# Fitting a nanobody to metalloproteinase inhibitor 4

This site on metalloproteinase inhibitor 4 poses a mixed chemical problem. Its strands carry leucines and a phenylalanine, while nearby loops present polar groups, charges and cysteines. A binder has to cover the oily surface without depriving polar atoms of their hydrogen-bond partners.

Target sequence: MPWSPLDALSWALVLRLLALLRPPGLGEACTCAPAHPQQHVCHSALVIRAKISSEKVVPASEDPTDTQKLIRYEIKQIKMFKGFEKAKDVQYVYTPFDSSLCGVKLETNSQKQYLLTGQILSDGKVFIHLCNYIEPWEDLSWVQRESLNHHYHQNCGCQITTCYAVPCTISAPNECLWTDWLLERKLYGYQAQHYVCMKHVDGICTWYRGHLHLRKEYVDIIQP

Starting binder, a 126-residue nanobody: EVQLLESGGGEVQPGGSLRLSCAASGFTFELSIMSWYRQAPGKQREWVSTIDISGDTAYAESVKGRFTISRDNAKNTLYLQMSSLRAEDTAVYYCAARNPAAGPWYDPREELYQYWGQGTLVTVKP

Modelled complex:
């Protein structure tokens, strides 16, 4: 049977529906997938503690068809935790100017210190956005500050899986279940603030609560 | 105006090679995560490979070891080098771009990708 004129109309409707169903992109709002601070450290090229000296709006590229802009933040690096092989002394970090592209607003010309995580572009620019792990330094817990030195980076062989709903179960021996979203409805709750997913000798990963005293071999046991 | 224009498709014998290109304009290419997708006739579109803004790459298991994704930020061009082609690689190949902040760079979900090309046909003869 030959195809009918309705087949041509069906294809036109399919093409129109496909055009309407194309993802609009994320231009209307910046939405971040949750990630534990350890995941941020493991997946970022750069992790630094810094102050922000000044800011300047610059073009995103030399391409005349590209109308996007960046904010270039001048920083004073206080400490680098990760990224030494690609960035010896970071003077500038870049973020989208538009909040719809997940640009980050940082206080400039103040004593406020930040933890910054980000990527290093092929031309050497350090790029950050709202969905990186960016926090005022004073808002980090003591465990987080200590874990930035070693524990986060040393345990990147562990998988941290975000629990969005029940059931949420371990599917691999190197997996820790991150439940802050599920239990506290927070992006960074108790596990983000106080726990590291640590790899043991047998390759099994478990949540390890950071200790608060000099003998780091102890693990706090939940007290009554 | 954002454009992604694929080229380099064509007919090839089993075991052969092709190099696909995707020319980009109208957005900041170097700040975009770039992917290849493909759609065989009668099938759902499937993820093939991703390259992030720092150059890290990921591949679908069906193409790992045979395909290589790369990017040239100076030319605003994405590439897919395809080798050891098989009949099941026959598809329309699409270039796609996304915002790096929308989630982990390796997330293959199509709804994360804002910009899409029109595709280039690759046919591997039986």

Every structure and outcome here is computed, and none rests on measured binding. Residues are numbered sequentially along each chain, not by an antibody scheme. Each trial makes replacements in the reference, the best binder so far.

## 1. A to S at position 101

Is the variant with A to S at position 101 a poorer binder than the reference? Yes, it is predicted to be poorer.

In CDR3, the third binding loop, A101 rests its methyl group against target C102, H129 and C131. The serine variant has no reliable bound arrangement, perhaps because this spot accommodates an added hydroxyl poorly. Alanine stays.

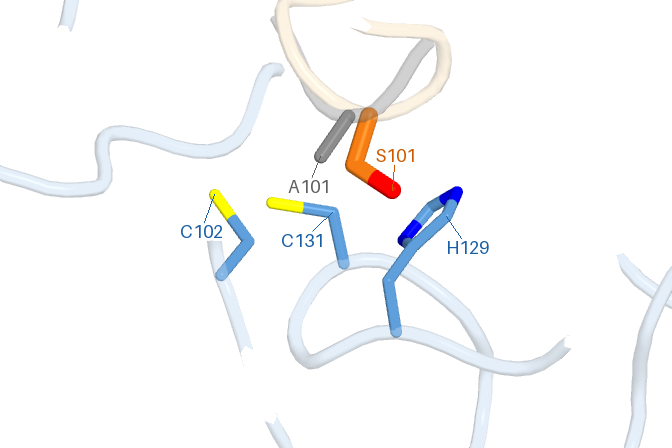
A to S at position 101 is overlaid on the earlier pose, with the old side chain gray, the new one orange and target C102, H129 and C131 blue. Dashes in these pictures mark polar contacts in a single prediction; only those that persist from model to model count as bonds in the text.

## 2. L to I at position 31

Does L to I at position 31 enhance binding? No, it reduces predicted binding.

L31 in CDR1 lies against the hydrophobic patch of target L70, L121 and F127. The variant cannot be placed confidently. Isoleucine is similarly oily but branches nearer the backbone, suggesting that shape matters here. Leucine stays.

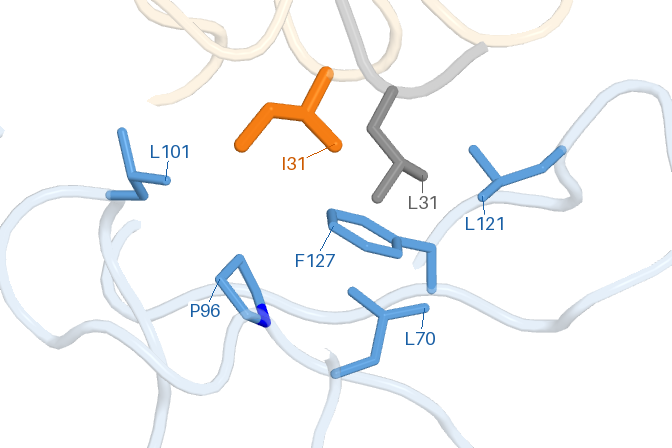
L to I at position 31 appears with target L70, L121 and F127.

## 3. T to H at position 28

Is the variant with T to H at position 28 expected to keep, gain or lose binding? It is expected to lose binding.

T28 in CDR1 touches target A60 and hydrogen-bonds to target D66 and Q68. Histidine yields no dependable pose. Although polar, its ring probably cannot reproduce the geometry of threonine's short hydroxyl. Threonine stays.

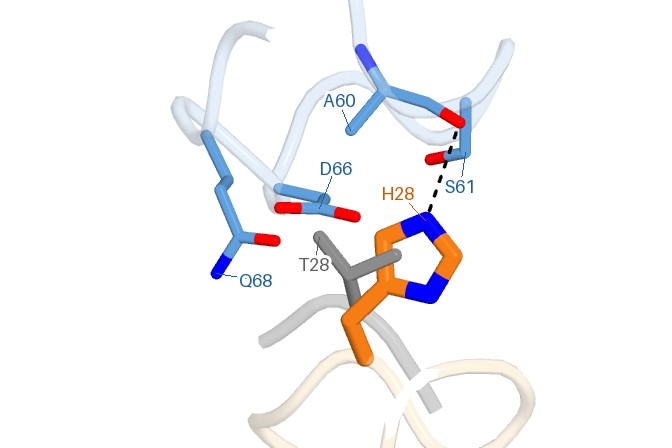
T to H at position 28 appears with target A60, D66 and Q68.

## 4. G to E at position 103

Would swapping G to E at position 103 be an upgrade for binding? No, it is a predicted downgrade.

G103 in CDR3 only grazes target A33, and the variant's placement is uncertain. So slight a contact explains little, though glycine may permit a loop shape that glutamate resists. Glycine stays.

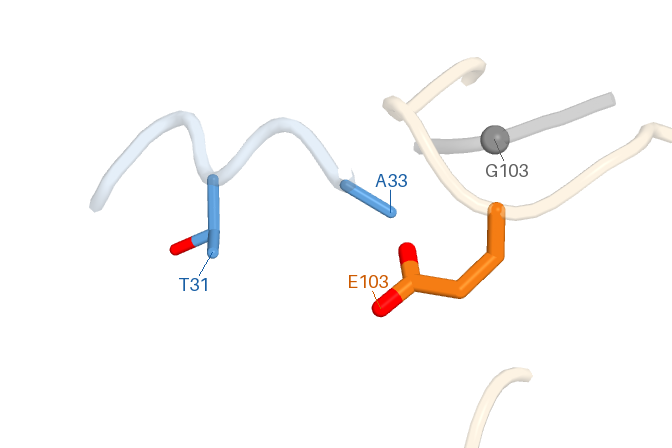
G to E at position 103 appears with target T31 and A33.

## 5. T to A at position 28

With T to A at position 28, does binding match, exceed or fall short of the reference? It is predicted to fall short.

Alanine removes the hydroxyl available to target D66 and Q68, and no convincing pose emerges. Smallness alone seems insufficient here, so threonine stays.

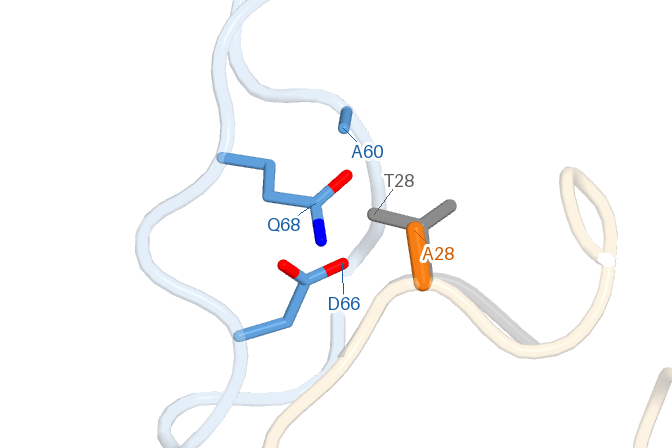
T to A at position 28 is overlaid on the earlier pose with target A60, D66 and Q68.

## 6. E to F at position 110

What does E to F at position 110 do to target engagement? The prediction is essentially no change.

Neither residue at this CDR3 position holds a lasting target contact. An aromatic ring presumably offers little without a surface to cover. Glutamate stays.

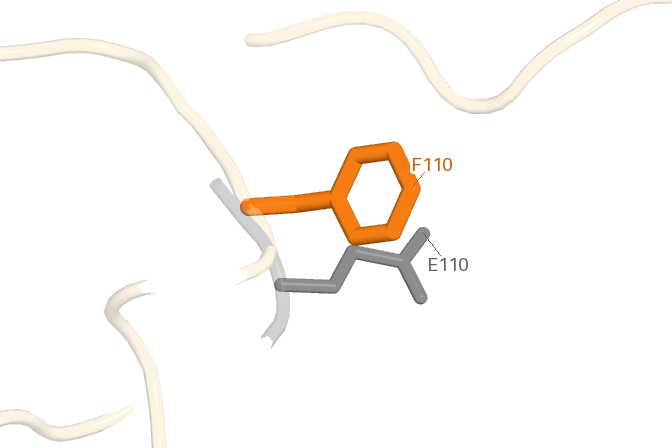
E to F at position 110 appears with no target residue close enough to draw.

## 7. I to V at position 33

Does I to V at position 33 make a poorer binder? No, it makes a better predicted binder and gives the new reference.

Neither side chain at this CDR1 position steadily touches the target, so contacts do not explain the gain. Losing one carbon might help the loop settle.

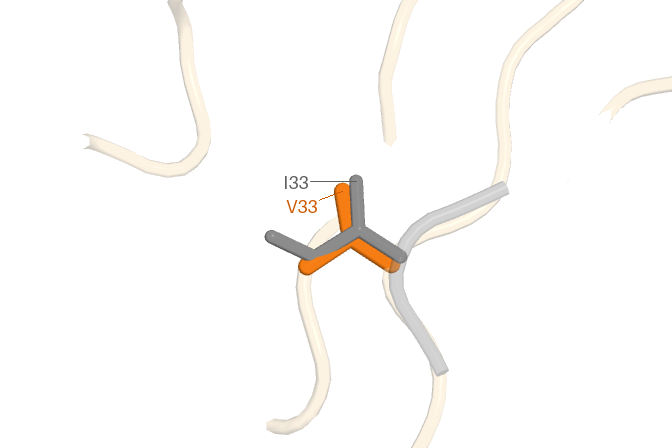
I to V at position 33 appears with no target residue in drawing range.

## 8. T to Y at position 28

Does T to Y at position 28 enhance binding? No, it greatly reduces predicted binding.

Threonine fits beside target A60, D66 and Q68, whereas the tyrosine variant finds no reliable placement. Tyrosine keeps a hydroxyl, but at the end of a bulky ring, probably too far out for the same hydrogen bonds. Threonine stays.

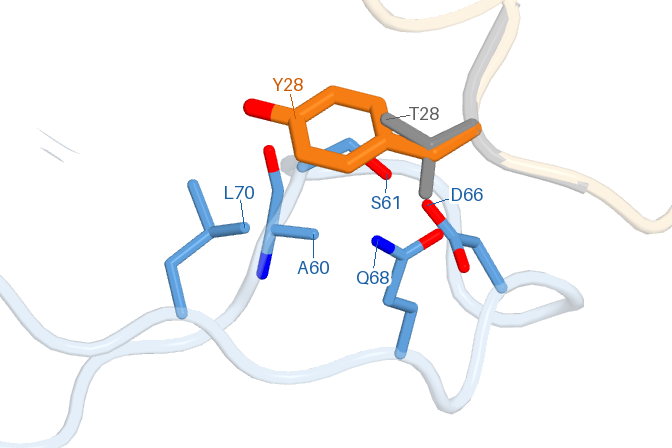
T to Y at position 28 is overlaid on the earlier pose with target A60, D66 and Q68.

## 9. D to W at position 52

Should the variant with D to W at position 52 keep, gain or lose binding? It is expected to lose binding.

Both residues at this CDR2 position merely brush target Q119. Elsewhere, binder P104 and W105 gain packing against target A33 and H43 respectively, while binder N76 loses its hydrogen bond to target D63. The large ring may shift the binder into a less favorable fit despite the added contacts. Aspartate stays.

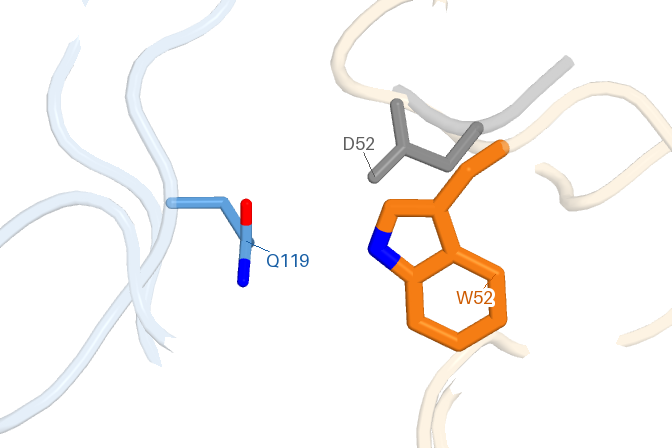
D to W at position 52 appears with target Q119.

## 10. T to L at position 28 and P to Y at position 100

Suppose T to L at position 28 comes with P to Y at position 100: is that an upgrade? No, it is a large predicted downgrade.

Leucine's side chain cannot hydrogen-bond to target D66 and Q68. In CDR3, tyrosine replaces a rigid proline that skims target Q119, F127 and H129. No trustworthy pose results, and the two effects cannot be separated. Neither replacement is kept.

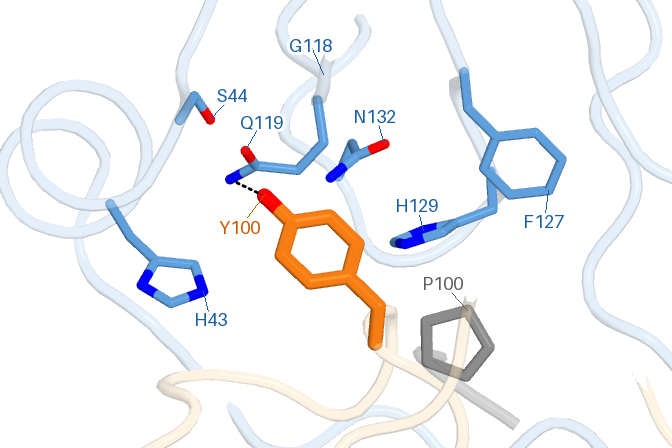
P to Y at position 100 appears with target Q119, F127 and H129.

## 11. A to T at position 101

With A to T at position 101, does binding match, exceed or fall short of the reference? It is predicted to fall far short.

Alanine's seat against target C102, H129 and C131 gives way to an uncertain pose. Serine and threonine both add size and polarity, so crowding or an unpartnered hydroxyl could explain both losses. Alanine stays.

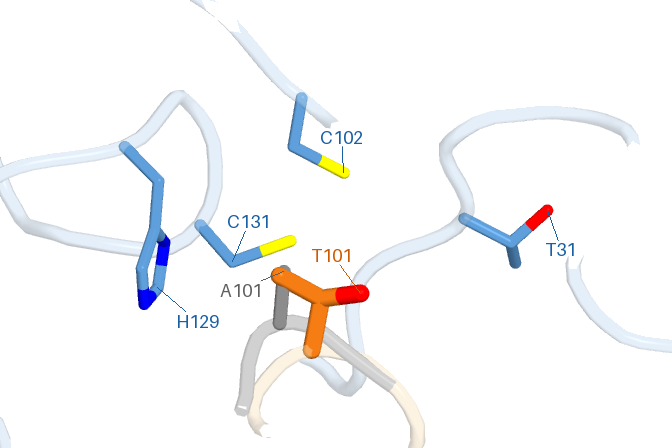
A to T at position 101 appears with target C102, H129 and C131.

## 12. Y to D at position 106

What does Y to D at position 106 mean for target engagement? Stronger engagement is predicted, and this variant becomes the reference.

Y106 in CDR3 only grazes target H43, and aspartate makes no persistent contact. The contacts leave the gain unexplained, although a smaller, water-friendly side chain may suit this loop.

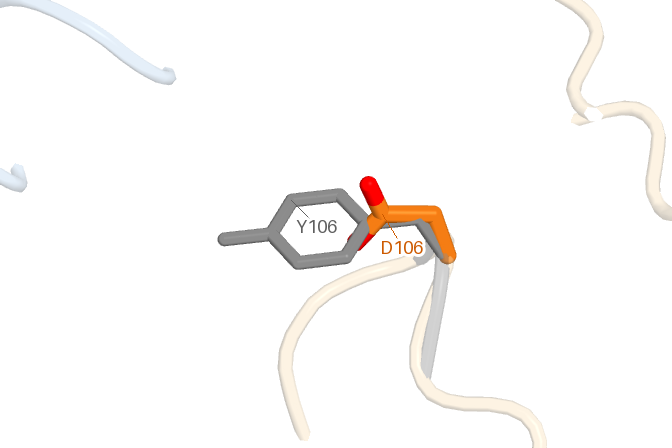
Y to D at position 106 appears with the old binder overlaid on the new pose and no target residue in drawing range.

## 13. E to Y at position 30 and G to D at position 55

Do E to Y at position 30 and G to D at position 55 make a poorer binder? No, the predicted binder is better, and both replacements enter the reference.

In CDR1, E30 holds a negative charge near target D123, also negative. Y30 removes that pairing, lies against target A60 and L121, and hydrogen-bonds to the A60 backbone. In CDR2, D55 lightly touches target S122, where glycine has no steady contact.

Binder S54 also gains a hydrogen bond to the backbone of target I120. Binder G26 and N76 lose hydrogen bonds to target T65 and D63 respectively, and binder T28 loses its packing against target A60. Relieved repulsion and new packing plausibly help, but neither replacement is tested alone.

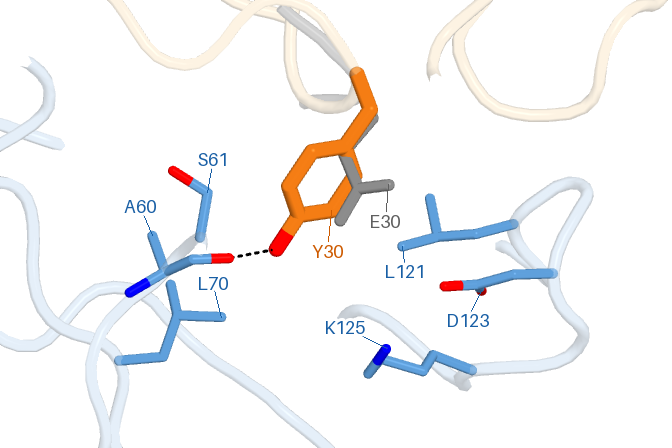
E to Y at position 30 appears with target A60, L121 and D123.

## 14. T to N at position 28

Does T to N at position 28 enhance binding? No, predicted binding drops sharply.

Asparagine rests against target Q68 but loses threonine's hydrogen bonds to target D66 and Q68. Polarity apparently helps only with suitable reach and direction. Threonine stays.

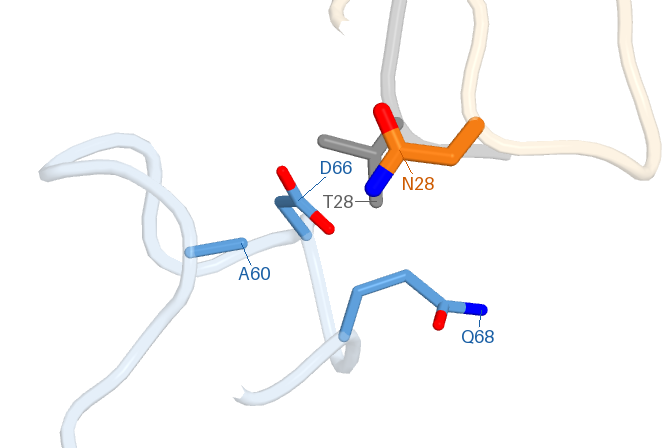
T to N at position 28 appears with target A60, D66 and Q68.

## 15. F to H at position 27

Is the variant with F to H at position 27 expected to keep, gain or lose binding? It is expected to keep about the same binding.

F27 in CDR1 has no stable target contact, and histidine only brushes target D66, apparently too lightly to matter. Phenylalanine stays.

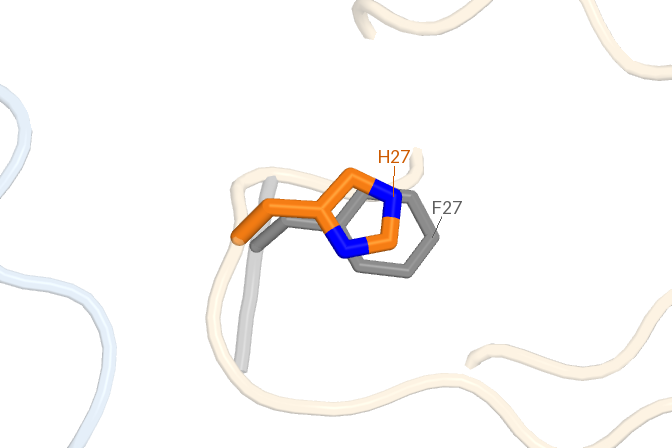
F to H at position 27 appears with no target residue near enough to draw.

## 16. I to M at position 53 and A to T at position 101

Would I to M at position 53 with A to T at position 101 be an upgrade? No, it is a steep predicted downgrade.

I53 in CDR2 nestles against target Q119, L121 and F127, and binder A101 against target C102, H129 and C131. The variant has no dependable pose. Threonine alone is very damaging in trial 11 and could account for this loss, leaving methionine's effect unknown. Neither is kept.

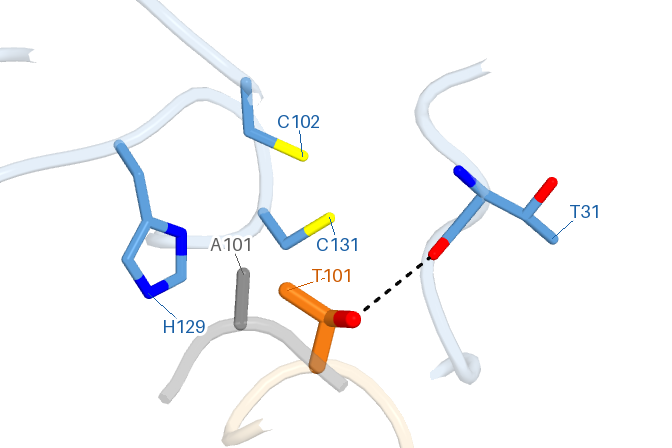
A to T at position 101 appears with target T31, C102, H129 and C131.

## 17. T to S at position 28 and Y to I at position 30

With T to S at position 28 and Y to I at position 30, does binding match, exceed or fall short of the reference? It is predicted to fall far short.

Serine keeps the hydrogen bond to target D66 but only leans on target Q68. Isoleucine skims target A60 and S61, losing tyrosine's packing and its bond to the target backbone. Binder N76 regains its hydrogen bond to target D63. Either replacement or both could cause the decline, and neither is kept.

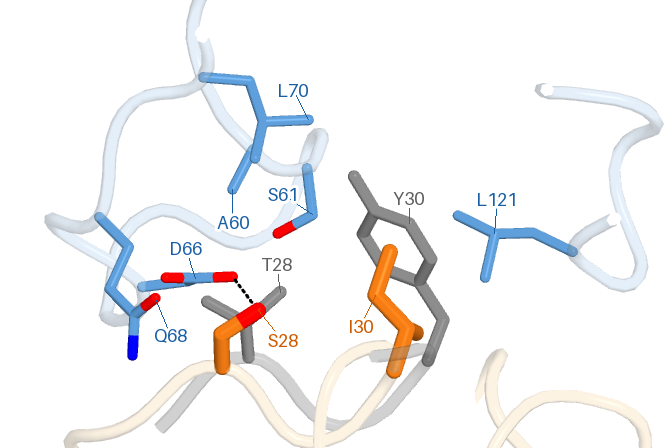
Y to I at position 30 and T to S at position 28 appear with target A60, S61, D66, Q68 and L121.

## The resulting design and what the target favors

The best design comes from trial 13. It carries E to Y at position 30, I to V at position 33, G to D at position 55 and Y to D at position 106. Its predicted binding is far better than the starting design's, with moderate confidence in the modelled interface.

Final sequence: EVQLLESGGGEVQPGGSLRLSCAASGFTFYLSVMSWYRQAPGKQREWVSTIDISDDTAYAESVKGRFTISRDNAKNTLYLQMSSLRAEDTAVYYCAARNPAAGPWDDPREELYQYWGQGTLVTVKP

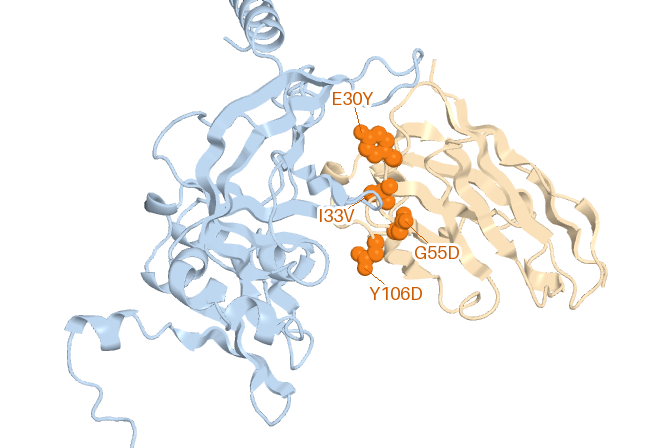
The final complex shows the target in pale blue, the binder in pale orange and the side chains that differ from the start as orange spheres.

The predictions favor hydrophobic cover for target L121 and F127, supplied by binder L31 and I53, with leucine preferred to isoleucine at position 31. Alongside them, binder Y30 provides an aromatic ring and a hydrogen bond to the target backbone, which binder S54 also bonds to. The gain with Y30 is seen only together with D55. Binder V33 and D106 are favored without steady contacts.

At binder position 28, the predictions favor threonine's compact hydroxyl for target D66 and Q68. At position 101, they favor alanine's small methyl group against target C102, H129 and C131. They argue against removing or relocating that hydroxyl, against larger polar side chains at position 101, against glutamate at 103 or tryptophan at 52 and, more tentatively, against negative charge beside target D123.